User: A tryptophan lies in a strand of the binding site on RraB, the ribonuclease E inhibitor from Antarcticibacterium. What improves a minibinder against this site?

Target: MKYLNRIVISLFKSLGGNMMEKHPITHWFYFQEKKDLLKFEVHMNQIGFSTMGKDLERKSANDKFLLIVGRVEKLNEDSINFDTEDFIEIAAEYRGEYDGWETQIDN

Starting binder: MKKKYKLRLSARTPTREYNEEEAIREFREAGARLIEQLKRNGAPEEEIERIRRILERFIRLLKRARERDPDYGVFLRYTEEE

The predicted pose of the binder on its target:
Amino acid sequence: MKYLNRIVISLFKSLGGNMMEKHPITHWFYFQEKKDLLKFEVHMNQIGFSTMGKDLERKSANDKFLLIVGRVEKLNEDSINFDTEDFIEIAAEYRGEYDGWETQIDN
Amino acid sequence: MKKKYKLRLSARTPTREYNEEEAIREFREAGARLIEQLKRNGAPEEEIERIRRILERFIRLLKRARERDPDYGVFLRYTEEE
Repeated sequence: MKYLNRIVISLFKSLGGNMMEKHPITHWFYFQEKKDLLKFEVHMNQIGFSTMGKDLERKSANDKFLLIVGRVEKLNEDSINFDTEDFIEIAAEYRGEYDGWETQIDN
Repeated sequence: MKKKYKLRLSARTPTREYNEEEAIREFREAGARLIEQLKRNGAPEEEIERIRRILERFIRLLKRARERDPDYGVFLRYTEEE
């Protein structure tokens, strides 16, 4: 995943994204069980992420429950690589799947 | 006031649901909308061509990355703000 993160960050910069400003970065998680999603959400809120979206009706792809959390931070390769590795493990602890991150250009 | 747009860049963990052909199609559609916006805002042709090259280079890099690990993918989406 580190190589993919690098090329996405490179694209962000090439399209005019400001690497020195903070941007909303969201992280996407899928769960088979609603109860696991809700417990995971509490944990992520406690460590500093805000809930940006939920789909508790399984209307997302893969017929799973969706949680989106985020925070405002600089788009930094080392930070993203750390979070990506960490979130794969944390999501698995709650029987969920980490589905990657998203940011915006021109905030 | 100039219209603003949001480009959503996603880096995905491995998933069986990622469709590369569909994602590249969406990426190119978003790139075309970005280029149309730049044209409407008066960007010089040199900048338009630079952006085109950046977008096509990224598609090549994405395909190479996926040859090594086919479960990873990227989405680029365009949303126009008022």

Advisor: The binder sets its first strand near that tryptophan, the target's Trp101, and its helices against the target's N-terminal helix. Every structure and outcome here is computed, and no binder has been made or tested.

User: Indicate whether Leu9Glu/Ala65Ile raises, lowers or preserves binding.

Advisor: It is predicted to lower it sharply, leaving no reliable binding arrangement. Binder Leu9 originally touches target Val8, and Ala65 meets target Tyr3. A charge against a nonpolar surface may be costly, as may extra bulk at 65.

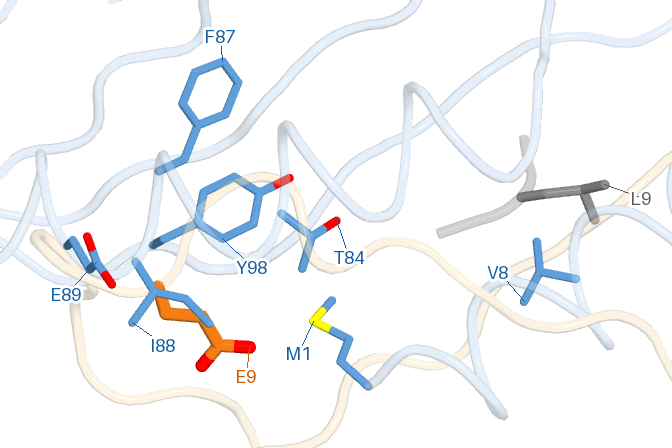
Leu9Glu overlaid on the earlier pose near target Val8 and Ile88, with the old side chain gray, the new orange and target residues blue. Each close-up shows one of several predicted models, with close polar atoms joined by dashes; the text follows the consensus of the predictions, so the two can differ.

User: Is the starting binder improved by Leu9Asp/Arg12Ala/Phe27Leu?

Advisor: It appears not; predicted binding worsens greatly, and the binder's placement is uncertain. Position 9 again turns acidic, Arg12's salt bridge to target Asp99 is removed, and so is the ring resting on target Leu11. Any of these could matter.

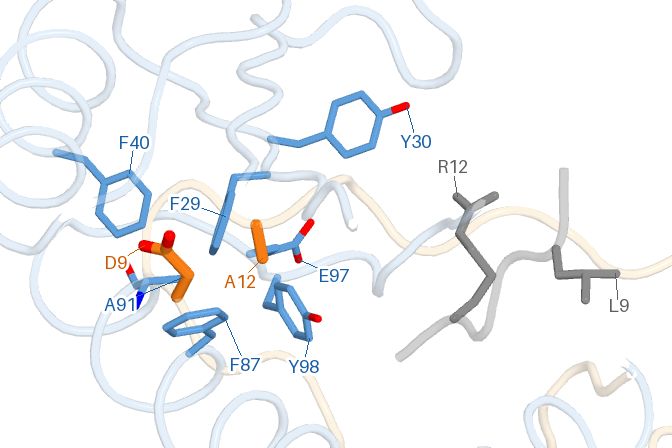
Leu9Asp/Arg12Ala overlaid on the earlier pose near target Tyr30, Glu97 and Tyr98.

User: How does Ser10Ala look for binding?

Advisor: Promising: modelled binding improves, making this the best design so far. The serine has no steady partner, while alanine grazes target Asp99, and the backbone of binder Ala11 now hydrogen-bonds to that aspartate. The strand may simply sit better.

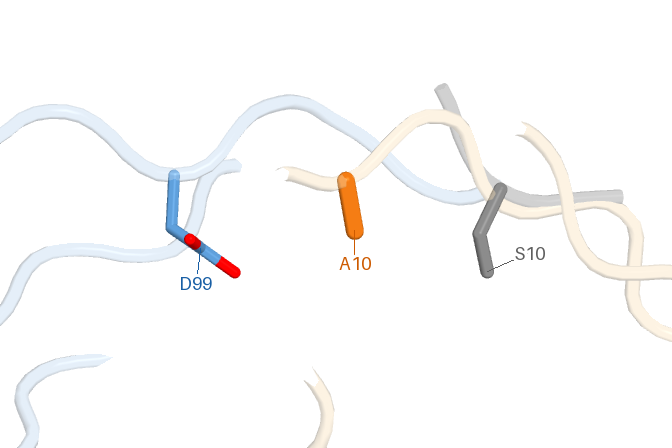
Ser10Ala near target Asp99, with the old binder overlaid on the new pose.

User: Does adding Arg8Thr/Ala11Val/Phe58His/Tyr72Trp raise, lower or preserve binding?

Advisor: It raises it in the prediction, and all are carried forward. The binder shifts, and Thr8 trades arginine's salt bridge with target Asp99 for a hydrogen bond to target Gln104. Val11 nestles against the target's Met1, Leu4, Val8 and Trp101, pairing backbones with the last.

His58 keeps phenylalanine's contact with target Leu11 and adds hydrogen bonds to that backbone and to target Ser10. Trp72 spreads further than tyrosine, reaching target Ile88 and Gly100. No single mutation can take the credit.

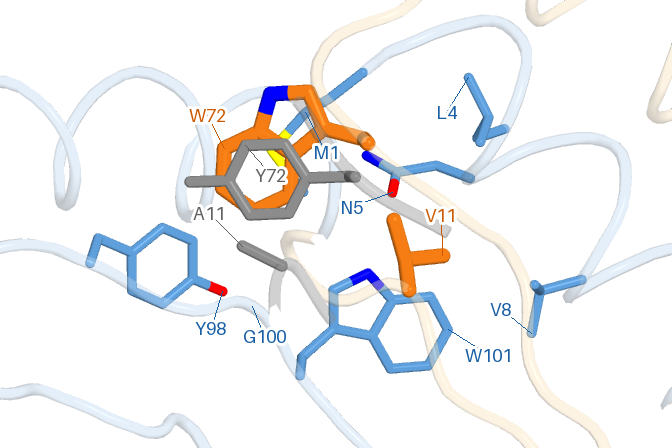
Tyr72Trp and Ala11Val beside target Met1, Leu4, Val8 and Trp101.

User: Is that design improved by Thr13Arg/Leu76Phe?

Advisor: It appears so in the models, and both stay. Thr13 hydrogen-bonds to target Asp99, whereas arginine reaches further, forming a salt bridge with target Glu97 and a hydrogen bond to the target's Tyr98 backbone. Phe76 touches target Leu15, where leucine has no steady contact. Either could account for the gain.

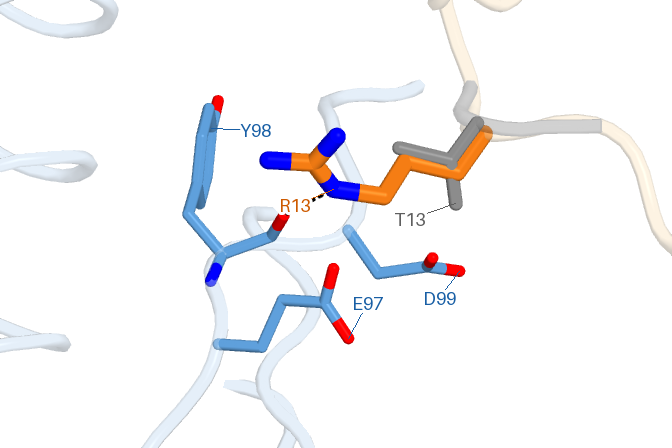
Thr13Arg beside target Glu97, Tyr98 and Asp99.

User: How does Leu9Arg/Arg12His/Arg13Trp/Asp69Tyr look?

Advisor: Poor; computed binding deteriorates badly, and the binder moves. Leu9 lies among the target's Leu11, Phe12 and Ile105, but arginine ends up by target Asn5, its backbone pairing with Trp101 instead of Thr103. The strand seems to slip out of register. His12 and Trp13 lose the arginines' salt bridges, and Tyr69 loses a hydrogen bond to target Met1.

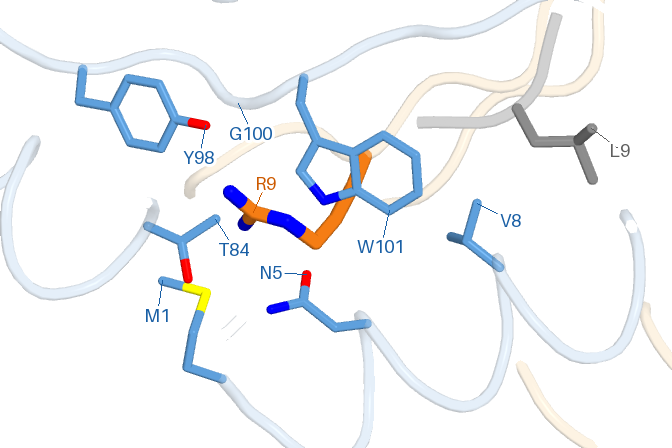
Leu9Arg near target Met1, Asn5 and Trp101, with the old binder overlaid on the new pose.

User: Back on the best design so far, does Lys4Leu/Arg50His/Trp72Lys/Val74Leu raise, lower or preserve binding?

Advisor: It lowers predicted binding steeply. Lys72 only skims target Met1 and Leu4, giving up tryptophan's broad contact with Ile88 and Tyr98, which is a plausible cause. His50 also loses a hydrogen bond to target Ser14. Leu74 keeps valine's partners, and the binder's Leu4 gains backbone pairing with target Asn107.

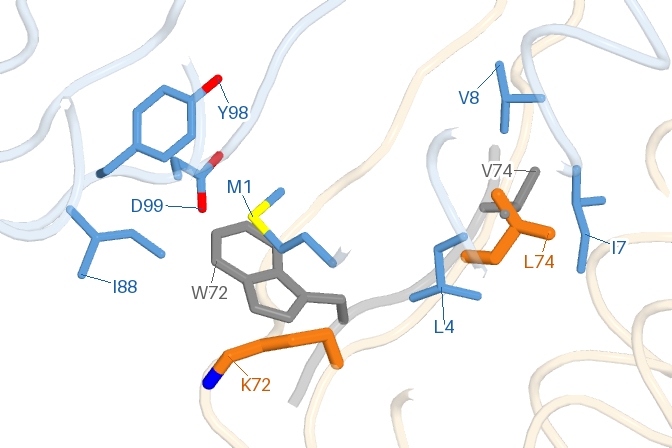
Trp72Lys/Val74Leu near target Met1, Leu4, Val8 and Tyr98.

User: Is the binder improved by Tyr5Gln/Arg12Tyr/Ile54His/Arg68Met?

Advisor: It appears not; modelled binding is far weaker. Gln5 loses tyrosine's backbone pairing with target Asn107, and Tyr12 gives up arginine's hold on target Trp28 and Asp99. His54 and Met68 keep their predecessors' partners, so the strand mutations are likelier causes.

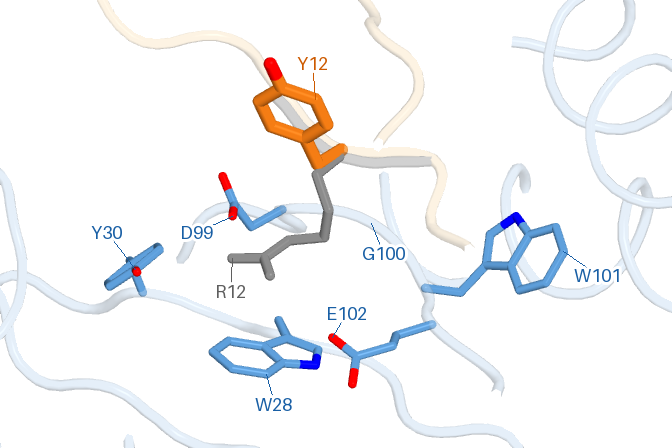
Arg12Tyr near target Trp28, Asp99 and Gly100.

User: How does Leu9Ala/Asp69Asn look?

Advisor: Poor, with a large predicted loss. Asn69 keeps aspartate's contacts with target Met1 and Leu4. Ala9 still pairs with the target's Thr103 backbone but cannot reach Leu11, Phe12 or Ile105. This suggests that backbone pairing needs hydrophobic filling alongside it.

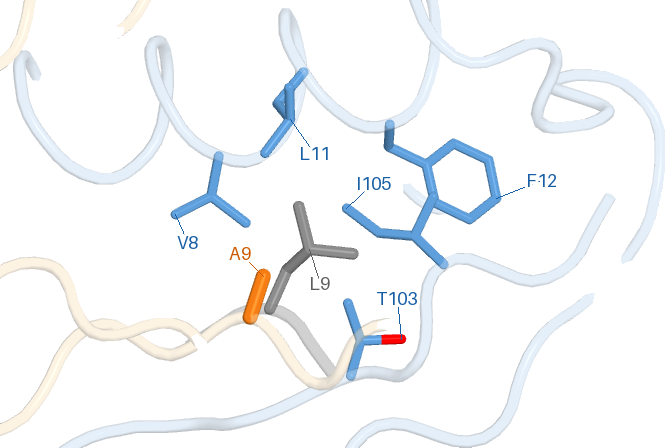
Leu9Ala facing target Leu11, Phe12 and Ile105.

User: Indicate whether Met1Asn/Leu9Phe/Asp69Glu raises, lowers or preserves binding.

Advisor: It raises computed binding, giving a new best design so far. Phe9 keeps leucine's partners and adds target Leu15, perhaps filling the nonpolar patch better. The longer Glu69 hydrogen-bonds to the backbone of target Tyr3 as well as Met1, and a helix's starting end suits a negative charge. Binder position 1 has no steady contact either way.

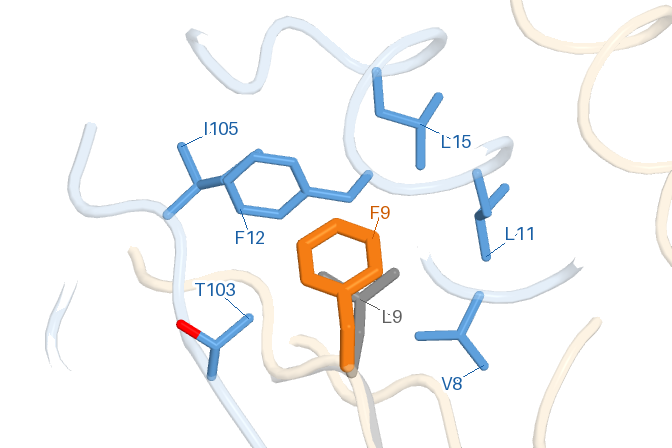
Leu9Phe among target Leu11, Phe12, Leu15 and Ile105.

User: Is this binder improved by Leu7Trp/Arg12Glu/Ile54Trp?

Advisor: It appears not; predicted binding falls drastically, with no dependable placement. Glutamate replaces an arginine paired with target Asp99 and Glu102, so repulsion is plausible. The tryptophans could also crowd the spots where Leu7 pairs with target Ile105 and Ile54 meets target Ser14 and Leu15.

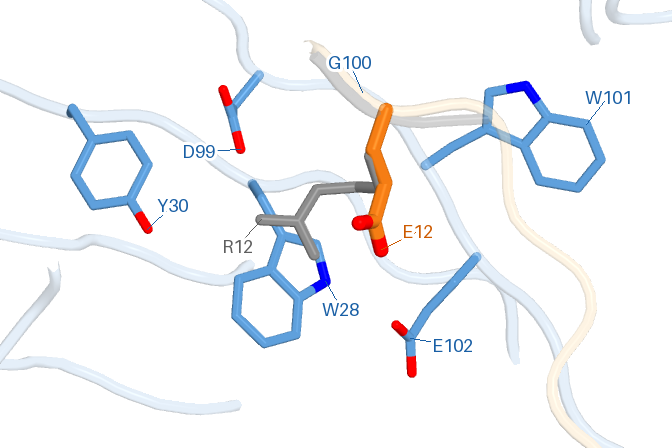
Arg12Glu near target Trp28, Asp99 and Glu102.

User: How does Gly73Ile/Phe75Val look?

Advisor: Promising: modelled binding improves, and both are kept. The contacts hardly explain it. Position 73 brushes target Leu4 before and after, and 75 has no steady partner, though binder Glu69 now also leans on target Tyr3. Branched residues favor strands, so they may steady the binder's second strand.

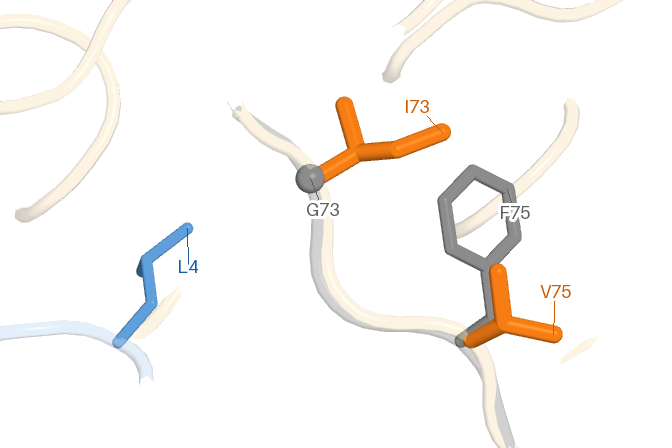
Gly73Ile/Phe75Val with target Leu4.

User: Does Arg13Met raise, lower or preserve binding?

Advisor: It preserves predicted binding, so the best design so far stands. Methionine still lies along target Glu97 and Asp99, without arginine's salt bridge or hydrogen bond. The charge here seems dispensable. Binder Arg12 meanwhile switches its salt bridge from target Asp99 to Glu102.

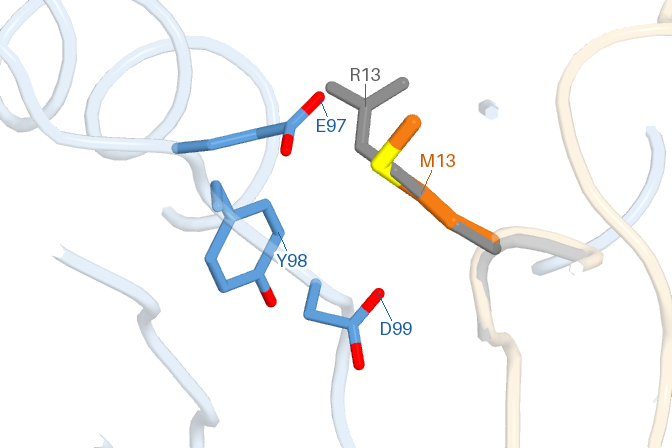
Arg13Met beside target Glu97, Tyr98 and Asp99.

User: Is the binder improved by Val11Lys/Arg12Lys?

Advisor: It appears not; computed binding hardly changes, and neither is kept. Lys11 retains the pairing with target Trp101 and swaps valine's contact with target Val8 for hydrogen bonds to Met1 and Asn5. Lys12 touches target Trp28 but loses Asp99. Either that salt bridge is optional or the new bonds compensate.

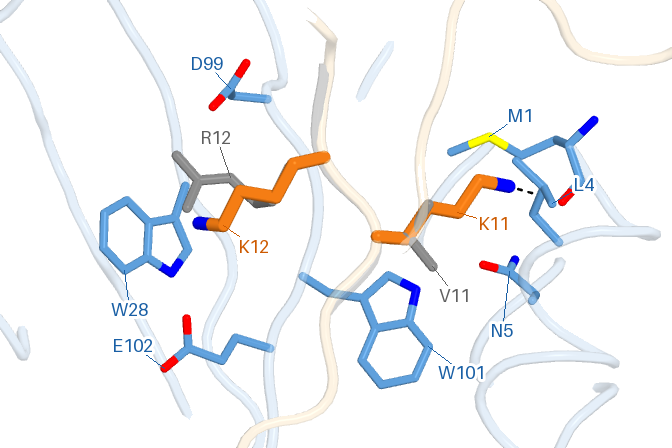
Val11Lys/Arg12Lys near target Asn5, Trp28, Asp99 and Trp101.

User: How does Lys4Arg/Gln37Ile look?

Advisor: Unremarkable, with predicted binding about level, so neither is adopted. Arginine, like lysine, only grazes target Asn107, and position 37 has no steady target contact in either form.

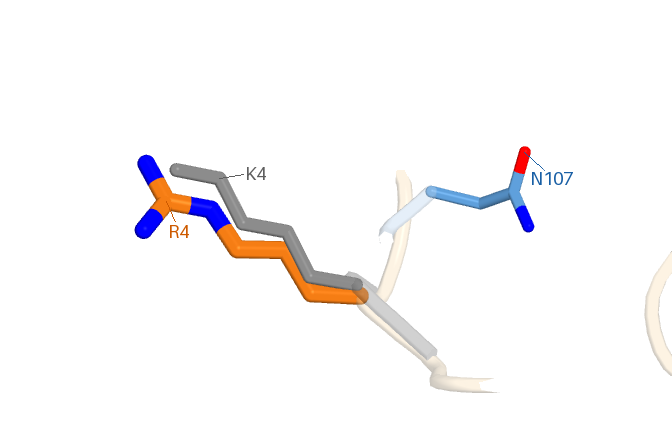
Lys4Arg near target Asn107.

User: Indicate whether Ala10Tyr/Val11Trp/Ile54Phe/Trp72Glu raises, lowers or preserves binding.

Advisor: It lowers modelled binding severely, and no trustworthy arrangement emerges. Large rings replace Ala10 by target Glu102, Val11 by target Trp101 and Ile54 by target Ser14, possibly crowding the interface. Glu72 removes the broad ring and may bring a negative charge near target Asp99. These effects cannot be separated.

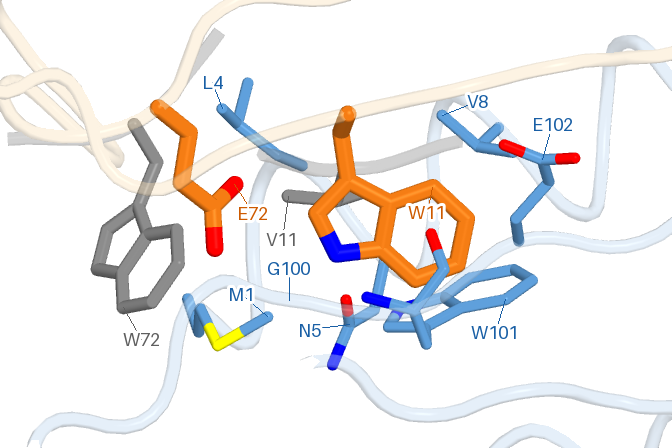
Val11Trp and Trp72Glu overlaid on the earlier pose near target Met1, Leu4 and Trp101.

User: Is the binder improved by Lys4Arg/Thr8Ile?

Advisor: It appears not; predicted binding stays much the same, and both are set aside. Arg4 again grazes target Asn107. Ile8 keeps contact with target Glu102 but loses threonine's hydrogen bond to Gln104, which therefore seems to contribute little.

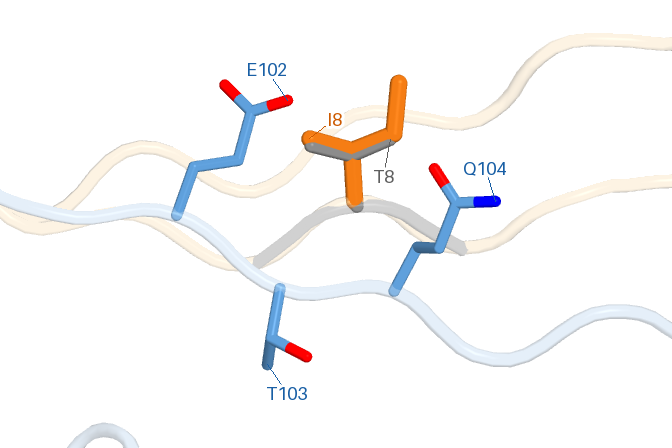
Thr8Ile beside target Glu102 and Gln104.

User: How does Lys4Ile/Arg50Ser look?

Advisor: Unremarkable; computed binding is essentially unchanged. Ile4 gains backbone pairing with target Asn107, while Ser50 loses arginine's faint touch on target Ser14. Both positions seem peripheral, and neither mutation is kept.

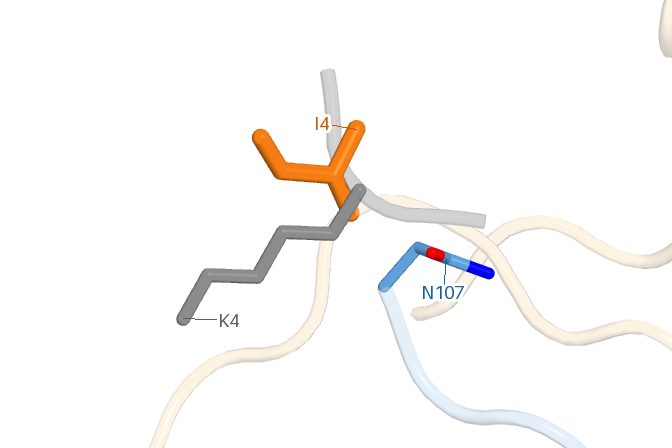
Lys4Ile near target Asn107.

User: Which design comes out best overall?

Advisor: The Gly73Ile/Phe75Val variant, with the mutations carried into it. It is predicted to bind far better than the start, through a confidently modelled interface.

Its sequence: NKKKYKLTFAVRRPTREYNEEEAIREFREAGARLIEQLKRNGAPEEEIERIRRILERHIRLLKRAREREPDWIVVFRYTEEE

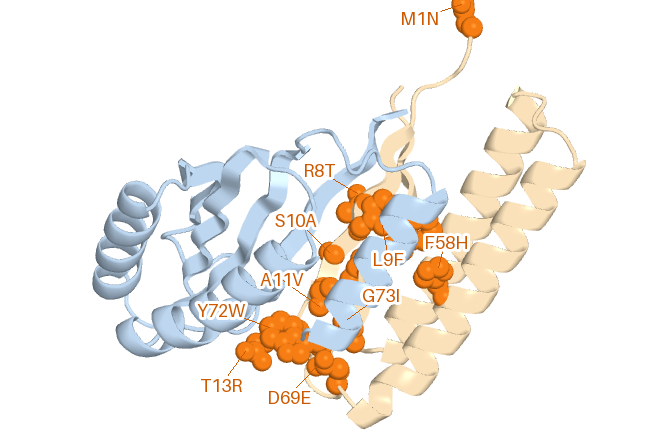
The final complex, with the target pale blue, the binder pale orange and side chains that differ from the start as orange spheres.

User: What does this target want from a binder?

Advisor: The predictions favor a strand whose positions 5, 7, 9 and 11 pair backbones with the target's Asn107, Ile105, Thr103 and Trp101. They favor a large hydrophobic side chain at 9, alanine over serine at 10, valine or lysine at 11, and a positive residue at 12 near target Trp28 and Asp99. Arginine or methionine serves at 13.

Around the target's helix, the favored design has Trp72 by target Met1 and Tyr98, Glu69 at the helix's start, His58 by target Ser10, and nonpolar residues such as Phe27 and Phe76 against target Leu11 and Leu15. Branched residues at 73 and 75 may support the fold.

The predictions argue against charged or tiny side chains at 9, losing the positive charge at 12, replacing Trp72 with a charged residue, and crowding the strand with large rings. Each warning comes from combined mutations, so it remains an inference.